Client: The target is a DsrE family protein from Pseudomonadota: MVEDIGRAPADARFAVAFDVPGAAELGELNPAIERAAKFVNMHVAHGVPEDDIRIAIVIHNVAVFDTLTEDARSAHGLGENASAAMIRAMLGQGVRFIVCGQSAAGLGVRRDELIPGVEIALSAMTAHALLQQHGYTLNPF

The starting minibinder is: SSLRKRVKKLLKKLLKLLNKPELDREVVEEAAKIIKKIKDIIAEGDDDDDDEEDRRFIRFINSILYFFEKYVKKQLEKNQ

The two are predicted to dock like this:
Amino acid sequence: MVEDIGRAPADARFAVAFDVPGAAELGELNPAIERAAKFVNMHVAHGVPEDDIRIAIVIHNVAVFDTLTEDARSAHGLGENASAAMIRAMLGQGVRFIVCGQSAAGLGVRRDELIPGVEIALSAMTAHALLQQHGYTLNPF
Amino acid sequence: SSLRKRVKKLLKKLLKLLNKPELDREVVEEAAKIIKKIKDIIAEGDDDDDDEEDRRFIRFINSILYFFEKYVKKQLEKNQ
Repeated sequence: MVEDIGRAPADARFAVAFDVPGAAELGELNPAIERAAKFVNMHVAHGVPEDDIRIAIVIHNVAVFDTLTEDARSAHGLGENASAAMIRAMLGQGVRFIVCGQSAAGLGVRRDELIPGVEIALSAMTAHALLQQHGYTLNPF
Repeated sequence: SSLRKRVKKLLKKLLKLLNKPELDREVVEEAAKIIKKIKDIIAEGDDDDDDEEDRRFIRFINSILYFFEKYVKKQLEKNQ
């Protein structure tokens, strides 16, 4: 039962996974990363302590390119990564970024090309399964 | 909208400053000034009742600034 639609439940605690298959347009922040940031800001603004919000962002397909360092972007013939600053900021707050190893391999992306702190899993399916086993729910948006 | 255009320009500059692999004190201090300027513009213009796009945009900017403020503060502490 929802206590009040205008506020979060008094004991709300969240562990939420986001699934991100698509890269941003050049020069733009990845919209799915932005949705994850909105979730955090909205619930903090409505009284959920930030320590009670855990976010994992599972990156696969061409979205892997948005997790690359500047040097790696250049090595792949890609332009600037407009998401890099936001990813670094979110990692610093404990948000997890987990790259699909199958996608990375298929795109020729090595582990050392990922922004430091970005994790790699065997696959996106593996990451989601393990996250769910550890209490993360999937945000379907 | 004038608000969205002004803030987008500042956001673009902020992202360029923060997208560098290492941030020296001068860059971090400039980023902090830009964040403050964005917040000031939003505070002055958030009474535009007829522009739903401005309200969505402001929520978007606040979500981004939540993380960037913490990031910049942490970087300033490292550069003391």

Consultant: All structures and binding changes here are computed predictions, not laboratory measurements.

Client: The first trial changes binder L to R at position 18, S to G at 63 and Y to W at 66. Does it gain or lose affinity?

Consultant: It loses a great deal of predicted affinity, and no reliable bound arrangement emerges. In the parent, S63 on helix 3 rests against target A37 and N41, while Y66 contacts target V40 and V44 and hydrogen-bonds to E50. Glycine may loosen the helix and tryptophan may fit poorly, but no substitution can be blamed individually.

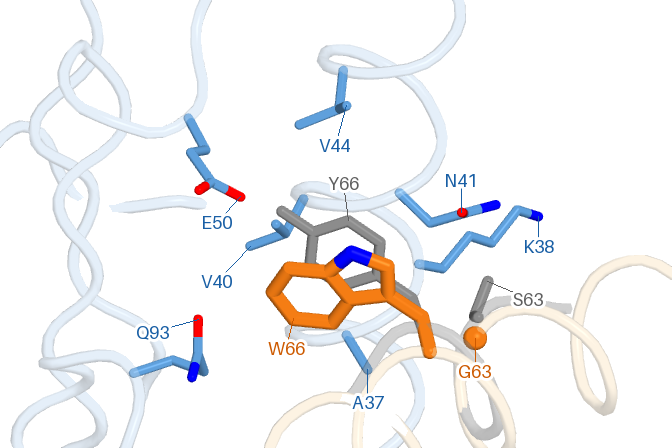
Y to W at 66 and S to G at 63, overlaid on the parent's pose near target A37, N41, V44 and E50, with old side chains gray, new ones orange and target residues blue. Here and below, any dashes link polar atoms that lie close in one sampled model; the text counts only contacts that most of the models share.

Client: What is expected from P to Q at position 21 with S to R at 63?

Consultant: Probably much diminished binding. Loop position 21 only grazes the target either way. R63 forms a salt bridge with target E34 but approaches the positive K38, and binder N19 loses its hydrogen bond to target E80. Repulsion may contribute, though the substitutions are not separated.

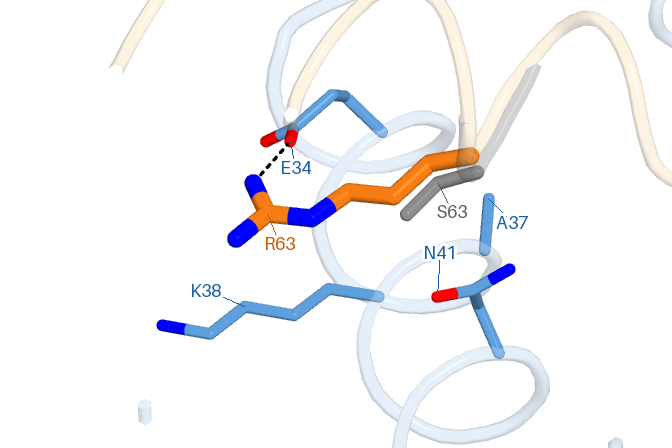
S to R at 63, with target E34, A37, K38 and N41.

Client: Assume L to W at position 3. Is binding predicted to drop?

Consultant: No, it is predicted to rise, and this becomes the parent. Neither residue at this helix 1 position keeps contact with the target. Binder F67 gains contact with target A89, so the benefit may be indirect.

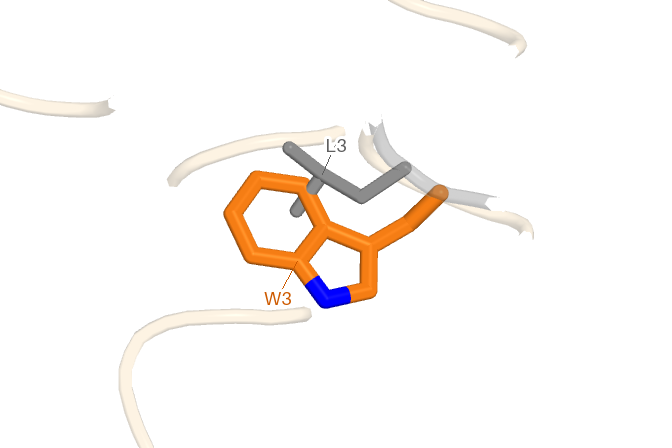
L to W at 3, with no target residue close enough to draw.

Client: True or false: P to N at position 21, F to Y at 67 and K to T at 74 together weaken binding.

Consultant: True, predicted binding weakens. Binder F67 occupies a largely hydrophobic patch of the target, and tyrosine loses V40 and V95 from those contacts, perhaps because its hydroxyl suits the patch poorly. T74 also gives up lysine's hydrogen bond to the target's G92 backbone, while N21 stays peripheral. Either loss could matter.

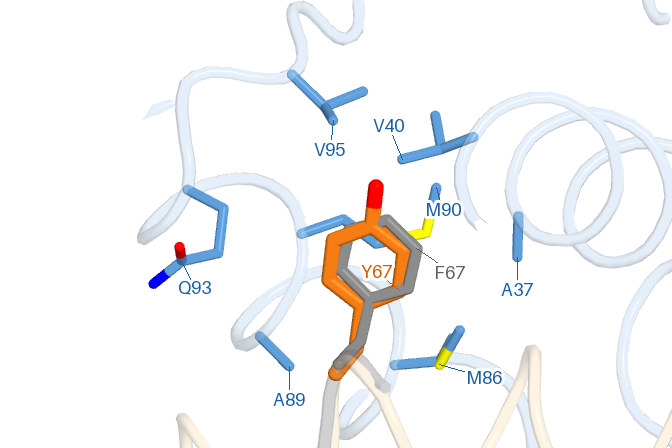
F to Y at 67, with target A37, V40, M86, A89, M90, Q93 and V95.

Client: Does L to A at position 18 gain or lose affinity?

Consultant: It loses heavily in the prediction. Both residues merely brush target A85, but binder N19 loses its hydrogen bond to target E80, and binder Y71 its contact with target R88. Leucine's bulk may hold these interface residues in position.

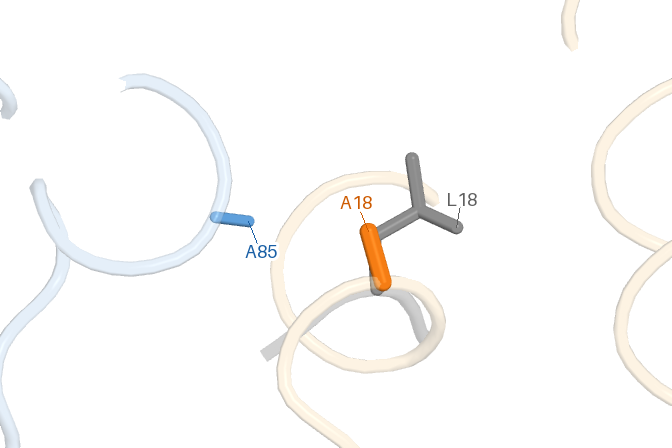
L to A at 18, beside target A85.

Client: What is the expected outcome of F to L at position 60, F to M at 67 and Y to F at 71?

Consultant: Probably far weaker binding, with no dependable model of the complex. In the parent, F60 meets target E34, F67 fills the hydrophobic patch, and Y71 lies against target R88 and A89. Losing the ring at 67 is a plausible cause, but it is not isolated.

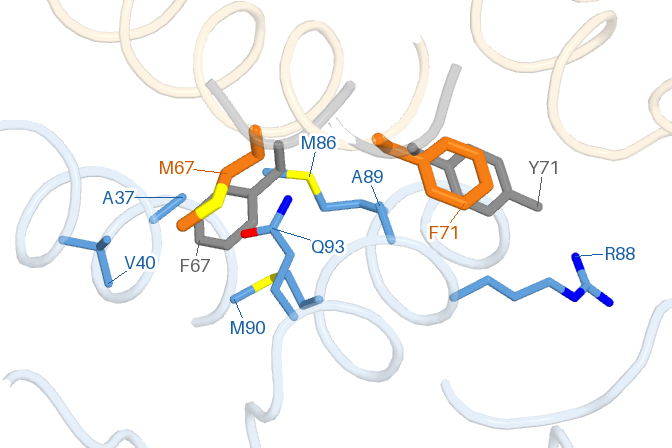
F to M at 67 and Y to F at 71, with target V40, M86, R88, A89 and M90.

Client: Suppose I to V at position 64, F to W at 68 and K to Y at 70. Does predicted binding drop?

Consultant: Yes, it is predicted to drop sharply, and the binder cannot be placed with confidence. The parent's I64 and F68 both contact target M86, and its K70 forms a salt bridge with target E50. Resizing two hydrophobic residues while removing that charge may disturb too much at once.

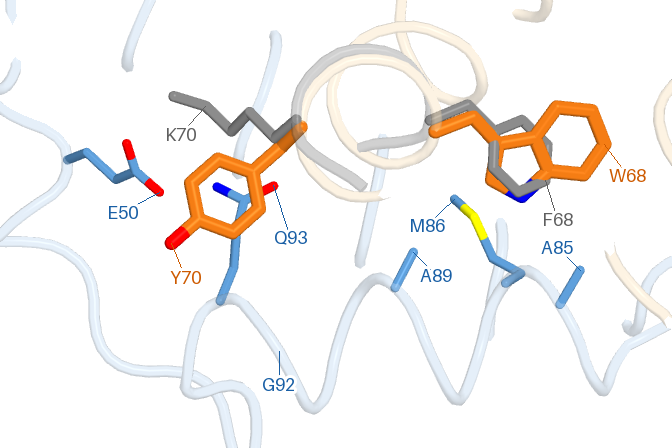
F to W at 68 and K to Y at 70, with target E50, A85, M86, A89 and Q93.

Client: True or false: R to F at position 59 makes a weaker binder.

Consultant: False, it is predicted to be stronger, and F59 is carried forward. Arginine puts a positive charge near target K38, whereas phenylalanine nestles against target K38, N41 and M42. Binder S63 also gains a hydrogen bond to N41, although binder F67 loses target A89. Replacing repulsion with nonpolar contact likely explains the gain.

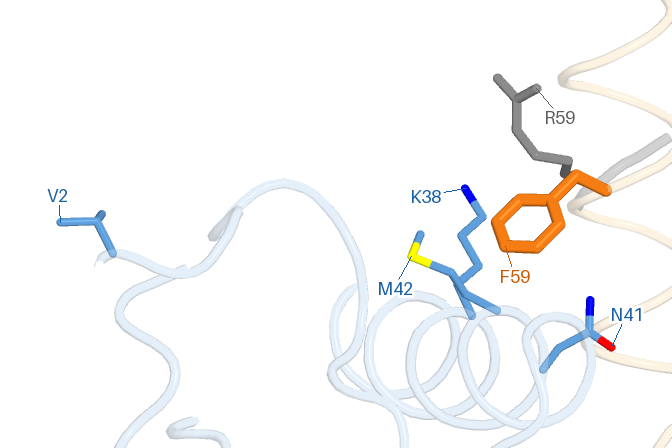
R to F at 59, with target K38, N41 and M42.

Client: Does Y to R at position 66 gain or lose affinity against the parent?

Consultant: It gains predicted affinity and is kept. Tyrosine's hydrogen bond to target E50 becomes a salt bridge, and arginine still reaches target V44 while exchanging V40 for N41. Binder K12 also pairs with target E28. A positive charge seems to suit the site beside E50.

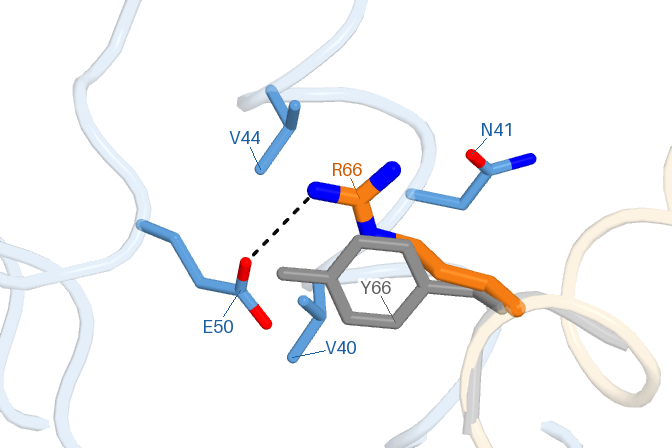
Y to R at 66, with target V40, N41, V44 and E50.

Client: What should I expect from F to P at position 60?

Consultant: Probably unchanged binding, so the parent stays. Both residues contact target E34 and K38. Proline often disrupts helices, yet it appears tolerated here, which suggests the aromatic ring is dispensable.

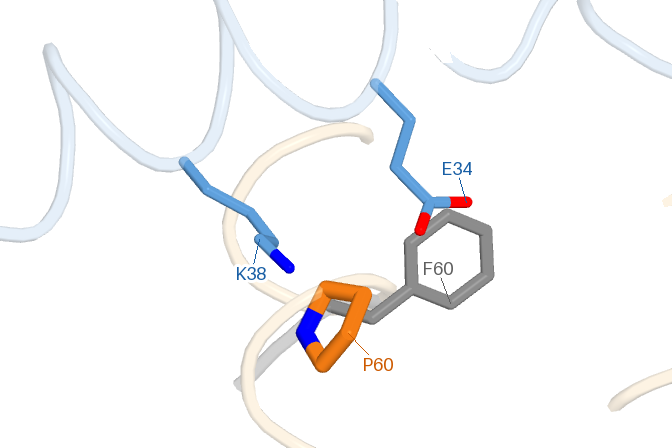
F to P at 60, with target E34 and K38.

Client: Assume I to M at position 38 and F to L at 68. Is binding predicted to fall?

Consultant: No, it is predicted to rise, and both substitutions are kept. Binder position 38, on helix 2, has no lasting target contact before or after. L68 retains target M86 but gives up A85 and A89. These contacts do not explain the gain, and either substitution could be responsible.

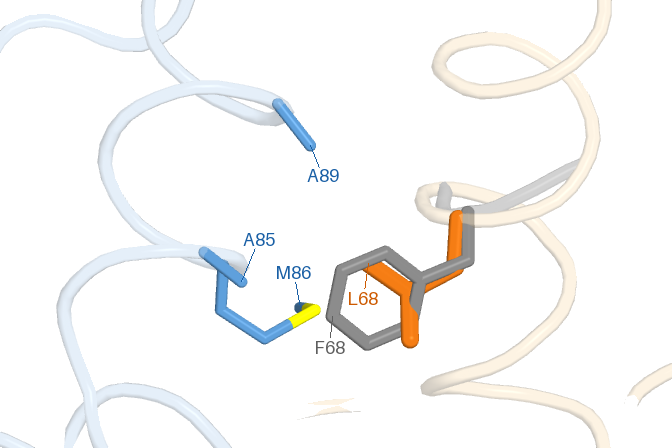
F to L at 68, with target A85, M86 and A89.

Client: True or false: K to R at position 16 weakens binding.

Consultant: False, predicted binding barely shifts, and K16 stays. Lysine already lies against target E80, and arginine adds a salt bridge to it. Such a pair may be worth little where water competes for the charges.

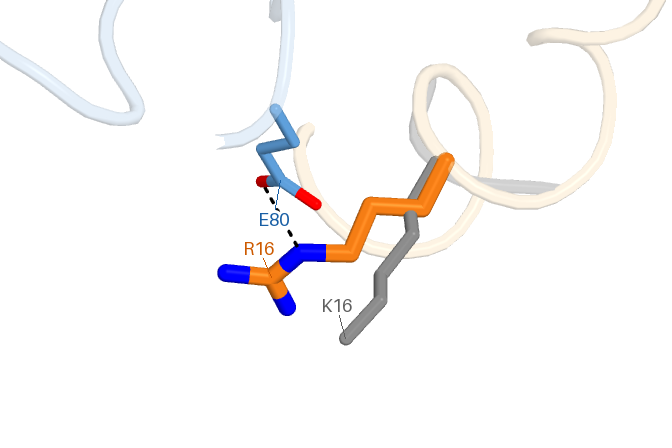
K to R at 16, beside target E80.

Client: Does K to N at position 12 gain or lose affinity?

Consultant: Neither; predicted affinity is conserved, and the parent stands. Asparagine loses the salt bridge to target E28 and makes no stable replacement, so that pair appears to contribute little.

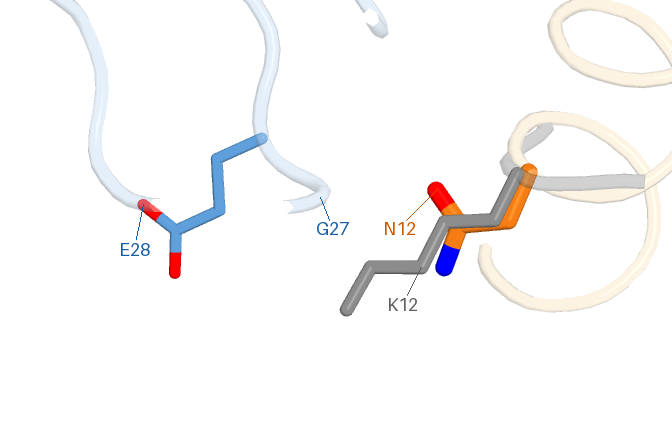
K to N at 12, with target G27 and E28.

Client: What is the likely outcome of L to F at position 18?

Consultant: Diminished binding is predicted. Leucine skims target A85 and R88, while phenylalanine sits more firmly against A85. Since alanine also fares badly, leucine's particular shape may matter more than direct target contact.

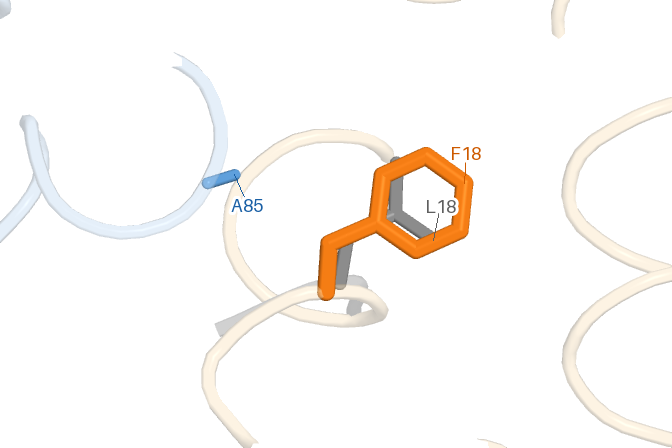
L to F at 18, beside target A85.

Client: With P to A at position 21, is binding predicted to drop?

Consultant: No, it is predicted to stay level, and P21 remains. Proline leans on target R88 and alanine hardly reaches it, so this loop contact seems optional.

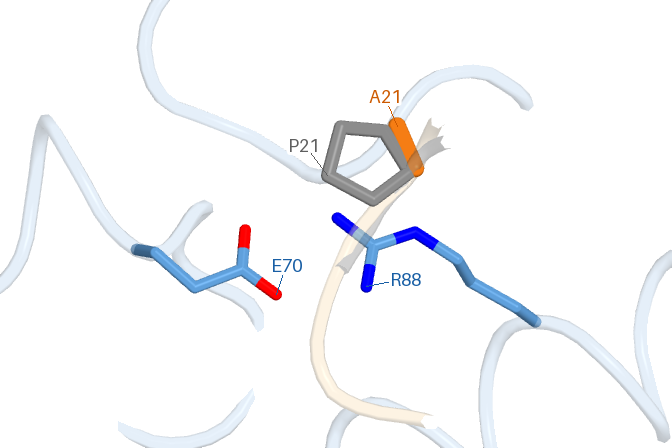
P to A at 21, with target E70 and R88.

Client: True or false: K to D at position 20 makes a weaker binder.

Consultant: False, modelled binding hardly moves, and K20 stays. Aspartate loses lysine's glancing contacts with target E70 and R88, while binder N19 gains a hydrogen bond to E70. This loop position appears to tolerate either charge.

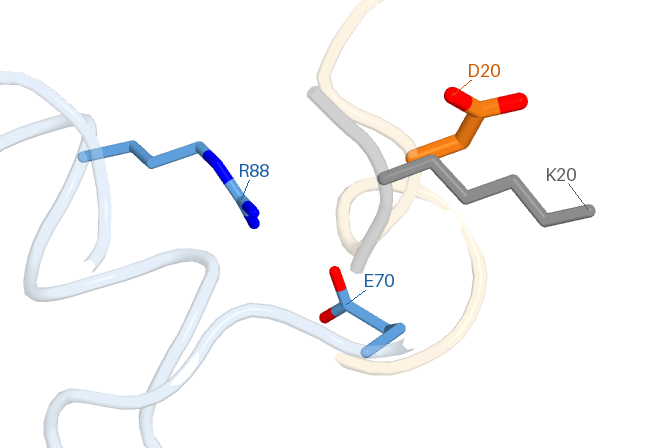
K to D at 20, with target E70 and R88.

Client: Does combining N to G at position 19, F to S at 60 and E to S at 69 gain or lose affinity?

Consultant: It gains predicted affinity and becomes the parent. N19's hydrogen bonds to the target backbone at N81 and A85 give way to one from G19's backbone to target R88. S60 hydrogen-bonds to target E34, a sensible partner for a hydroxyl, while position 69 stays off the interface. Binder I64 and L68 gain contacts with target E34 and A85, respectively. The credit belongs to the combination.

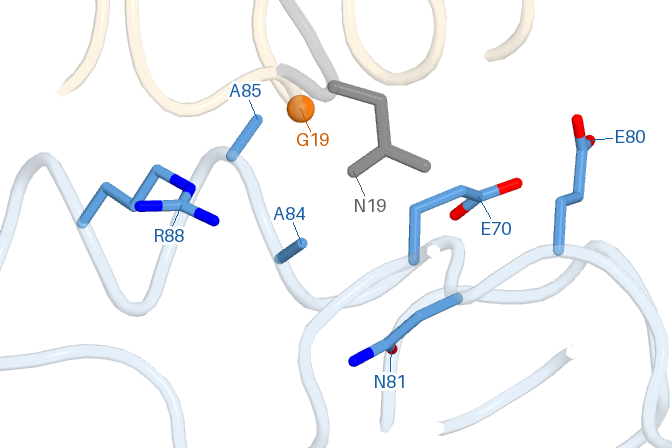
N to G at 19, with target E80, N81, A85 and R88.

Client: What is expected from K to E at position 12?

Consultant: Probably unchanged binding, so K12 is retained. Glutamate loses the salt bridge with target E28 and only grazes G27. As with asparagine, the bridge seems expendable.

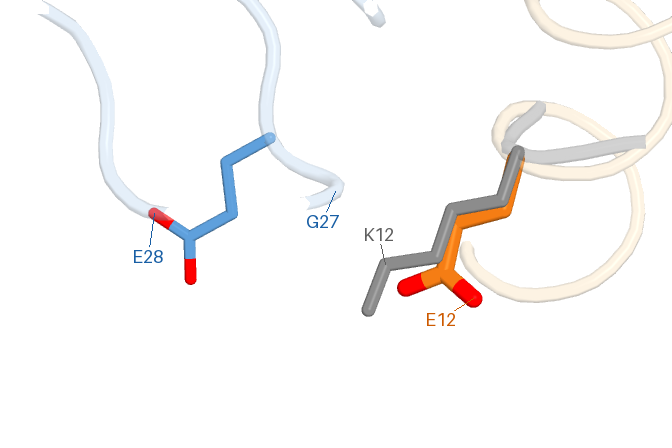
K to E at 12, with target G27 and E28.

Client: Which design is best overall?

Consultant: The one carrying W3, G19, M38, F59, S60, R66, L68 and S69. Its predicted binding is far better than the starting design's, and its interface is confidently modelled.

Its sequence is: SSWRKRVKKLLKKLLKLLGKPELDREVVEEAAKIIKKMKDIIAEGDDDDDDEEDRRFIFSINSILRFLSKYVKKQLEKNQ

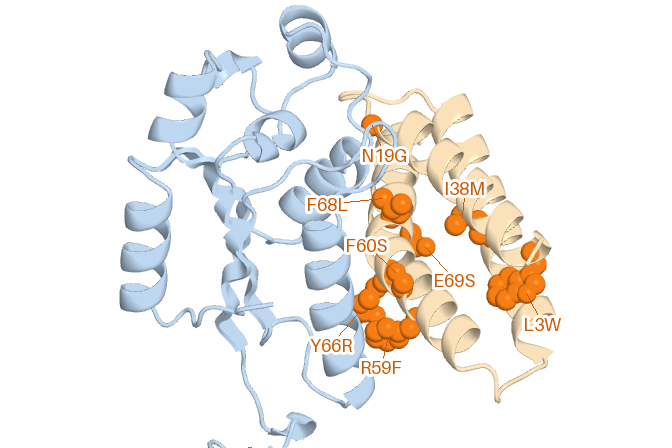
The final complex, with the target pale blue, the binder pale orange and side chains that differ from the start as orange spheres.

Client: What does this target want from a binder?

Consultant: The predictions favor an interface carried by binder helix 3. F67 fills the target patch around A37, V40, M86 and M90, with aliphatic I64 and L68 beside M86 and aromatic Y71 against R88 and A89. Positive R66 and K70 pair with target E50. Near target K38, uncharged residues are favored: aromatic F59, and small, polar S63 bonding to target N41. Position 60 is more permissive, with serine reaching target E34.

They also favor keeping binder L18, while positions 12, 16, 20 and 21 tolerate the single substitutions tried. They argue against positive charge beside target K38 and, less certainly because those substitutions come in groups, against replacing binder S63, F67 or K70.